The target, the type IV secretion protein Rhs from Enterobacterales: MITARGSFRRLTLGEITLSRSLYKNAIDYSLVKVHNASYFPFGLQNEETAVTPNGELYWPEKHFREDFSTETTRYLWWFMHEMAHVWQYQMGMNVRLRGIMSWAVTYKYSLPDYYSLADYGMEAQASLLADYFILSRYGKERWFEVKLMQGIIGPDLKSRYEHVLKRFLNAPTDRKNLK

The starting design, a 94-residue minibinder with three helices: NEEEEEEKEIEEAGKRLYEAMRKYILKYAKKGDYKKAVEIAEYYIKYLEKFVEEDEKNEDRTEEDDKYIRIFKVAIKLLKELLKKLRKLYKESQ

A model of the two together, with the target as the first chain:
Amino acid sequence: MITARGSFRRLTLGEITLSRSLYKNAIDYSLVKVHNASYFPFGLQNEETAVTPNGELYWPEKHFREDFSTETTRYLWWFMHEMAHVWQYQMGMNVRLRGIMSWAVTYKYSLPDYYSLADYGMEAQASLLADYFILSRYGKERWFEVKLMQGIIGPDLKSRYEHVLKRFLNAPTDRKNLK
Amino acid sequence: NEEEEEEKEIEEAGKRLYEAMRKYILKYAKKGDYKKAVEIAEYYIKYLEKFVEEDEKNEDRTEEDDKYIRIFKVAIKLLKELLKKLRKLYKESQ
Repeated sequence: MITARGSFRRLTLGEITLSRSLYKNAIDYSLVKVHNASYFPFGLQNEETAVTPNGELYWPEKHFREDFSTETTRYLWWFMHEMAHVWQYQMGMNVRLRGIMSWAVTYKYSLPDYYSLADYGMEAQASLLADYFILSRYGKERWFEVKLMQGIIGPDLKSRYEHVLKRFLNAPTDRKNLK
Repeated sequence: NEEEEEEKEIEEAGKRLYEAMRKYILKYAKKGDYKKAVEIAEYYIKYLEKFVEEDEKNEDRTEEDDKYIRIFKVAIKLLKELLKKLRKLYKESQ
């Protein structure tokens, strides 16, 4: 099955399965479209940038994949990062508005013990969630290959994520998870 | 104070947004394609202004959303100053 340039597809079963392992039922997966197309013109979306402004993923053709669940760790991380924007959108965040700043903000973050998910900006939230997905499912070696987490890496790494993500993991539909 | 610190953060973020947009616009102006540079600057201003208009009507907007709108207003002001210069260069290139 081939998704033509300028066209879209729905999420694959594999993509839903992986996304559900993190986002559970907080995402209505039936609403999600995966476009083989750019959304923004005039350099607002270059060939190395995916965007998810309206709960739908827009991939430049170079990076569009028919099933991200079968791809390498980096593409899987990238897909789960964009699915974080689907979650943010469906939970009520104005992703299109805030996404303009994505050119001007860092995607990197640290895990101080006094932070919760809501203390992170839109892109850092997405990076944190994608990092946690890779860590929890594929382990520390895979996490290290793709992570945007900054700071000291110790044996308590997973528990530090779980601390920051406590509300999200218990209640991913709670709008208090949003910034 | 806390209000002055937030205003400084907003100004800095708006300048960063402007600089990213300016970099792309000037890529065309440096080639002498002032018509395209004007077109892109006009698009950016119109696009950001649409968010400002929509936010004023959005009853569900948050304080965080309003902070982004304030950032966009900084960028819009700077883009309008740039657009004036680009339009002059385009006119002179005719």

The site had two parts. A target loop presented Phe40, Pro41, Phe42, Gly43 and Leu44, while a mostly helical stretch of the target presented nonpolar Leu97, Ile100, Met101, Trp103 and Ala104 alongside polar Asn94, Arg96 and Arg98. Binder helices 1 and 2 reached both parts, and helix 3 lay against the helical stretch. All structures and effects on binding described here were predicted by computer, not measured in a laboratory.

## Variant 1: Asp65Glu/Phe72Leu

The predicted effect of Asp65Glu/Phe72Leu, both in helix 3, on binding was strongly negative. Glu65 kept the salt bridge to target Arg98 and added a hydrogen bond to the backbone of target Asn94. However, Phe72 had covered target Leu97, Ile100 and Met101, whereas leucine reached only Ile100. Reduced nonpolar coverage may explain the loss, although neither substitution was tested alone. The starting design remained the running best.

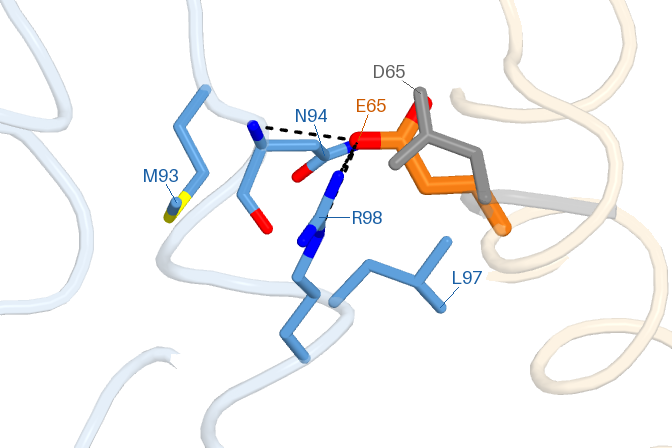
Asp65Glu, with the old side chain in gray, the new one in orange, and target Met93, Asn94, Leu97 and Arg98 in blue. Only one of the repeated predictions is pictured each time, with dashes for its possible hydrogen bonds; a bond that most other predictions lack is treated as absent in the text.

## Variant 2: Met21Phe/Phe72Tyr

Modelled binding strength for Met21Phe/Phe72Tyr was higher than for the running best. In helix 1, Phe21 settled against target Leu44, which methionine had only grazed. Tyr72 gave up target Met101 but stayed against Leu97 and Ile100, and it hydrogen-bonded to the Leu97 backbone, presumably through its hydroxyl. Binder Asp55 also engaged target Asn94, Arg96 and Leu97. Either substitution could have driven the gain, and both were carried forward.

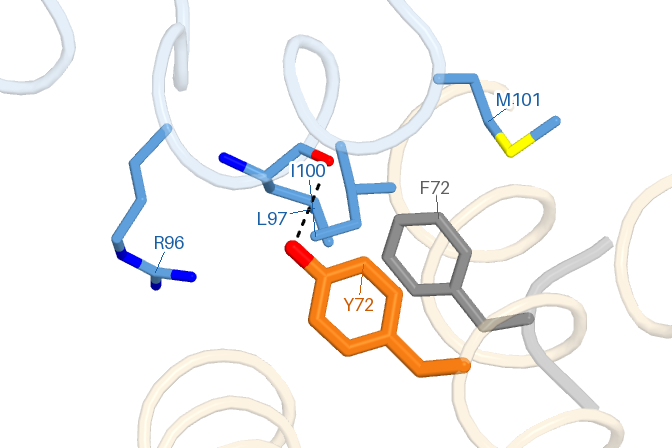
Phe72Tyr beside target Arg96, Leu97, Ile100 and Met101.

## Variant 3: Asp55Asn

For Asp55Asn, in helix 2, predicted binding deteriorated sharply. Asparagine resembles aspartate in shape but has no charge. It preserved the hydrogen bond to target Asn94 and the contact with target Leu97, but lost the salt bridge to target Arg96. This suggested that negative charge mattered here, although binder Tyr44 also lost its packing against target Phe42.

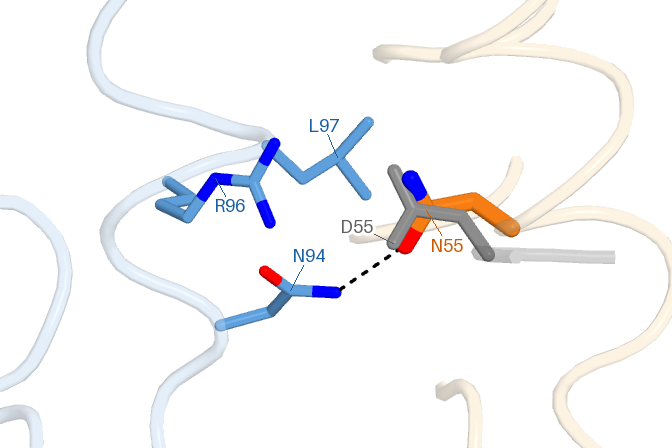
Asp55Asn with target Asn94, Arg96 and Leu97.

## Variant 4: Ala13Asp/Asp55Leu

Ala13Asp/Asp55Leu was compared with the running best, and its computed binding was judged far worse. Leu55 still touched target Leu97 but could form neither the hydrogen bond to Asn94 nor the salt bridge to Arg96. In helix 1, Asp13 pressed a charged group against target Met101, which alanine had scarcely reached. Either chemical mismatch could have contributed.

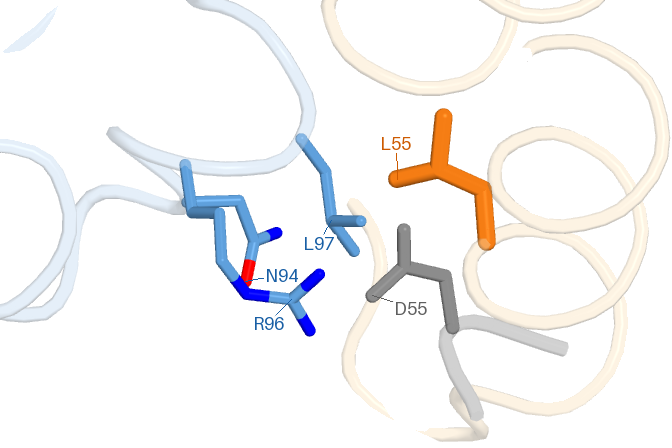
Asp55Leu with target Asn94, Arg96 and Leu97.

## Variant 5: Tyr47Leu

Tyr47Leu, in helix 2, had a positive effect on predicted binding. Leucine rested against target Phe40, as tyrosine had. The new contacts arose further along the helix, where binder Phe51 met target Phe40 and binder Glu54 formed a salt bridge with target Arg96. The smaller side chain may have let its neighbours fit more closely. Tyr47Leu joined Met21Phe/Phe72Tyr in the running best.

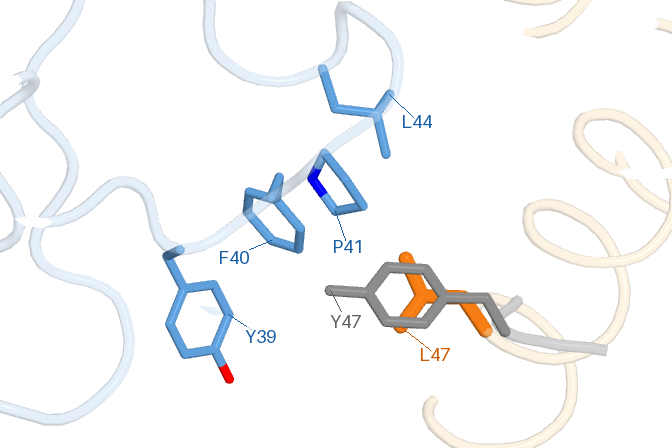
Tyr47Leu beside target Tyr39, Phe40, Pro41 and Leu44.

## Variant 6: Tyr72Trp

Predicted binding strength for Tyr72Trp was far lower than for the running best. Tryptophan kept the contacts with target Leu97 and Ile100, including the backbone hydrogen bond. Elsewhere, binder Leu47 and Phe51 left target Phe40, and the hydrogen bond from binder Tyr44 moved from the backbone of target Phe42 to that of Pro41. The larger ring may have shifted the binder enough to disturb its fit against the loop.

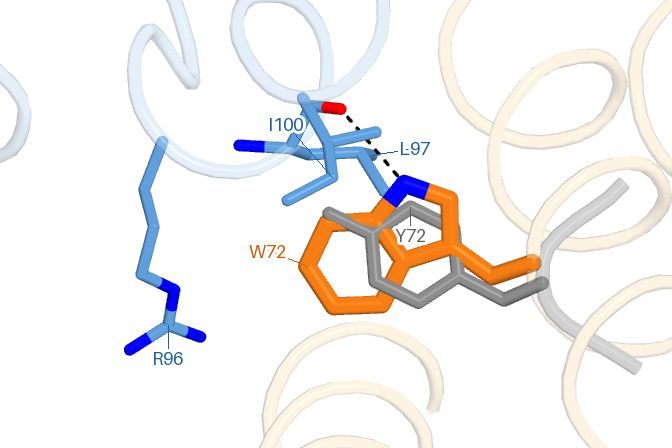
Tyr72Trp with target Arg96, Leu97 and Ile100.

## Variant 7: Glu81Pro

For Glu81Pro, modelled binding persisted essentially unchanged. Neither residue made a lasting target contact from this part of helix 3, which probably explains the tolerance, although some contacts elsewhere rearranged. Proline generally destabilizes helices, so a neutral outcome was no evidence that it suited the fold. The substitution was not kept.

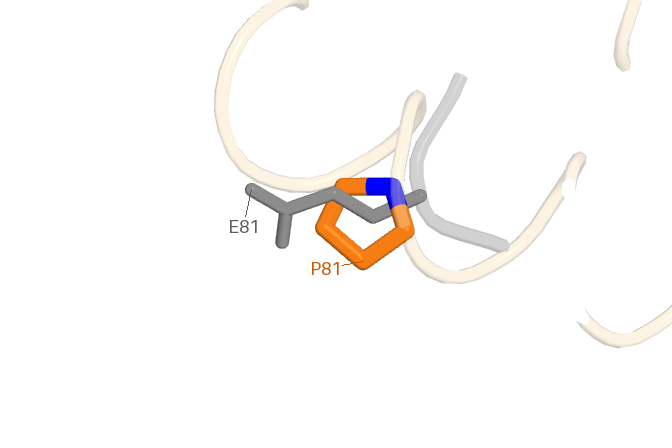
Glu81Pro, with no target residue near enough to be drawn.

## Variant 8: Tyr24Glu/Lys36Met

Set against the running best, Tyr24Glu/Lys36Met was predicted to bind worse. In helix 1, Tyr24 had lain against target Phe42 and Gly43, whereas glutamate touched only Gly43. In helix 2, Lys36 had brushed target Phe42, and methionine made no consistent contact. Losing the aromatic pairing was a plausible cause, but this variant could not separate the substitutions.

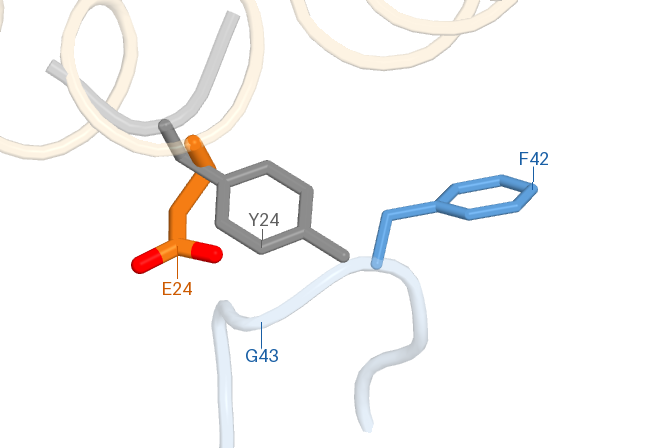
Tyr24Glu beside target Phe42 and Gly43.

## Variant 9: Tyr24Glu/Asp55Asn

The computed effect of Tyr24Glu/Asp55Asn on binding was negative. Glu24 again lost target Phe42, although it now reached target Trp103, and Asn55 again lacked the salt bridge to target Arg96. The drop was milder than for Asp55Asn alone, but the running best had since acquired Leu47, so the difference could not be credited to Glu24.

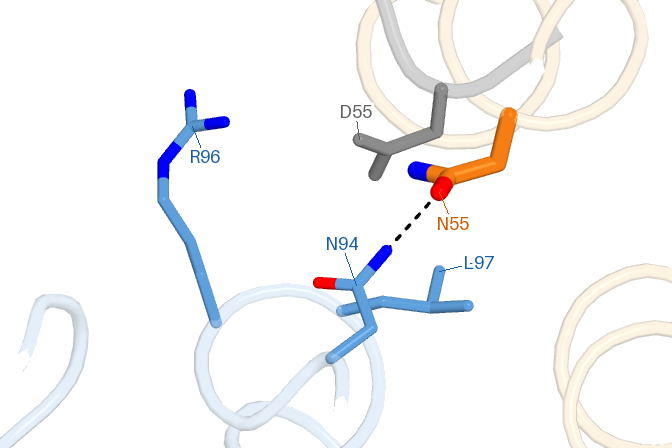
Asp55Asn near target Asn94, Arg96 and Leu97.

## Variant 10: Tyr24Gln

Binding strength for Tyr24Gln was predicted to be lower than for the running best. Glutamine kept target Gly43 and lost target Phe42, with no other contact changes. Because an uncharged replacement also fared worse, the missing aromatic ring offered a simpler explanation than charge for all the variants at this position.

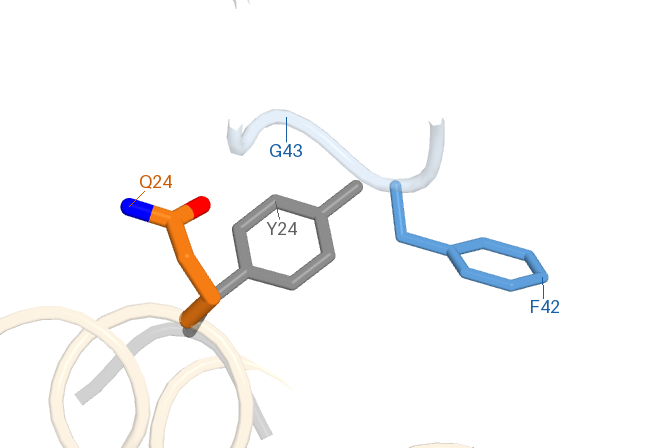
Tyr24Gln beside target Phe42 and Gly43.

## Variant 11: Arg16Phe/Lys36Leu

For Arg16Phe/Lys36Leu, computed binding deteriorated greatly. Arg16, in helix 1, had skimmed target Trp103 and Ala104, and phenylalanine skimmed only Trp103. Leu36 lost the faint contact between lysine and target Phe42. Both substitutions replaced a positive charge at the edge of the interface with a nonpolar group, but the contacts did not explain so large a drop.

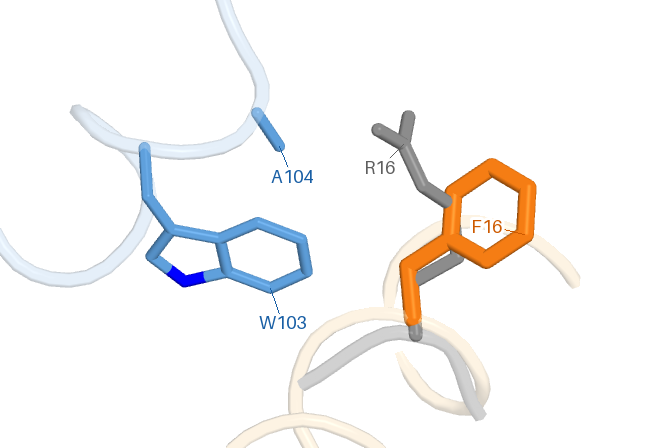
Arg16Phe with target Trp103 and Ala104.

## Variant 12: Phe21Tyr

Phe21Tyr was assessed against the running best, and its predicted binding was judged worse. Both rings lay against target Leu44, so the contacts gave no explanation. One possibility is that the added hydroxyl entered a nonpolar space, giving up water without finding a hydrogen-bond partner on the target as binder Tyr72 had.

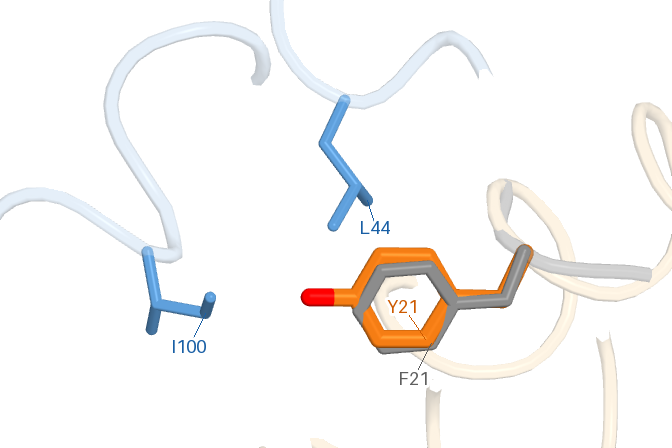
Phe21Tyr with target Leu44 and Ile100.

## Variant 13: Glu39Asp/Phe51Leu

The modelled effect of Glu39Asp/Phe51Leu, both in helix 2, on binding was about neutral. Asp39 lost a marginal contact with target Phe42. Leu51 stayed against target Arg96 and exchanged Phe40 for Leu97 and Ile100. Binder Asp55 lost its polar links to target Asn94 and Arg96, while binder Ile71 and Tyr72 gained contact with target Met101. The new packing may have offset the losses. Neither substitution was kept.

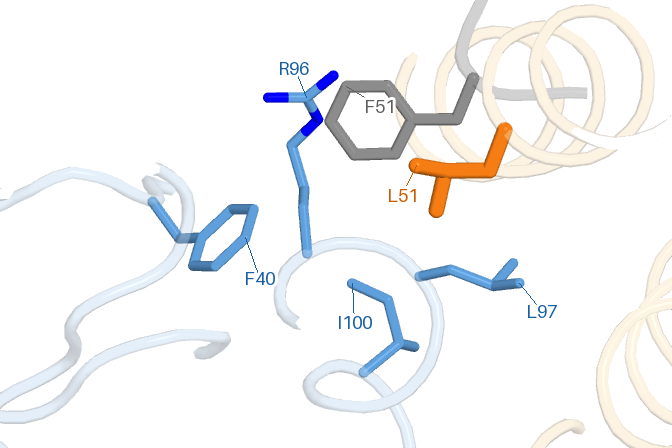
Phe51Leu among target Phe40, Arg96, Leu97 and Ile100.

## Variant 14: Tyr68Ile

Expected binding strength for Tyr68Ile, in helix 3, was lower than for the running best. Tyrosine had spanned target Leu97, Arg98 and Met101, but the shorter, branched isoleucine missed Leu97. Other contacts shifted too, with binder Leu17 leaving target Met101 and binder Leu47 leaving target Phe40. The broad ring may have helped seat the binder across the site.

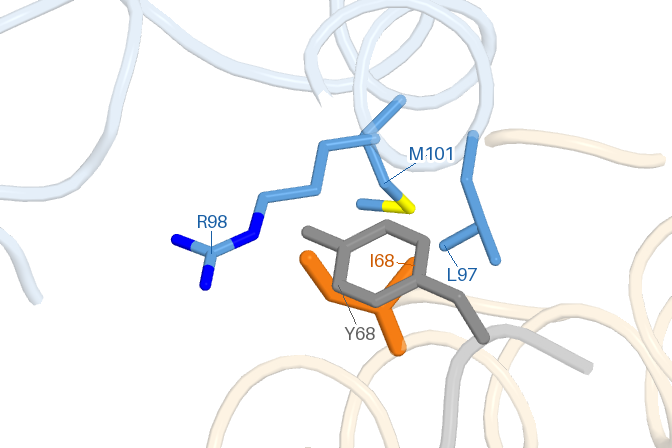
Tyr68Ile with target Leu97, Arg98 and Met101.

## Variant 15: Ala20Ile

For Ala20Ile, in helix 1, binding was predicted to deteriorate. Both side chains touched target Trp103, and no change in contacts accounted for the result. Alanine's methyl group may already have filled the available space, leaving isoleucine crowded against the ring.

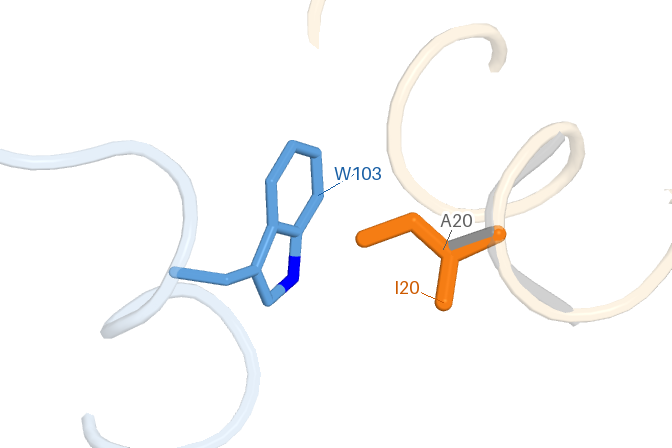
Ala20Ile beside target Trp103.

## The final design and what the predictions favored

The best design overall was variant 5, carrying Met21Phe/Tyr47Leu/Phe72Tyr. It was predicted to bind far better than the starting design, and its interface was modelled with confidence.

Its sequence: NEEEEEEKEIEEAGKRLYEAFRKYILKYAKKGDYKKAVEIAEYYIKLLEKFVEEDEKNEDRTEEDDKYIRIYKVAIKLLKELLKKLRKLYKESQ

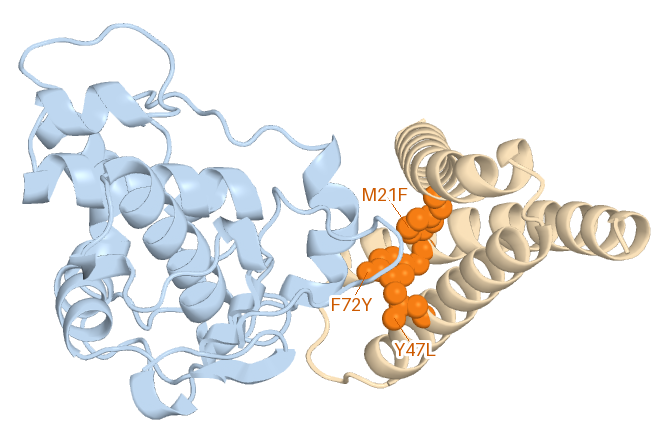
The final complex, with the target in pale blue, the binder in pale orange and the Met21Phe/Tyr47Leu/Phe72Tyr side chains as orange spheres.

The predictions favored a binder that covered both parts of the site with closely fitted, largely nonpolar side chains. At the target loop, this meant an aromatic ring at binder position 24 against Phe42, supported by binder Ile40, Tyr43 and Tyr44. It also meant phenylalanine over tyrosine at 21 against target Leu44, and leucine over tyrosine at 47 against target Phe40. Binder position 51 appeared to accept phenylalanine or leucine.

Along the target's helical stretch, the predictions favored a small residue at binder position 20, a broad ring at 68, and tyrosine at 72, which combined packing with a backbone hydrogen bond. Acidic binder residues complemented the target's arginines, with Glu54 and Asp55 facing Arg96 and Asp65 facing Arg98.

The predictions argued against neutralizing binder Asp55, removing the rings at 24 or 68, adding bulk at 20, and placing tryptophan at 72. They also disfavored the pairs Asp65Glu/Phe72Leu and Arg16Phe/Lys36Leu, without showing which member of each was responsible.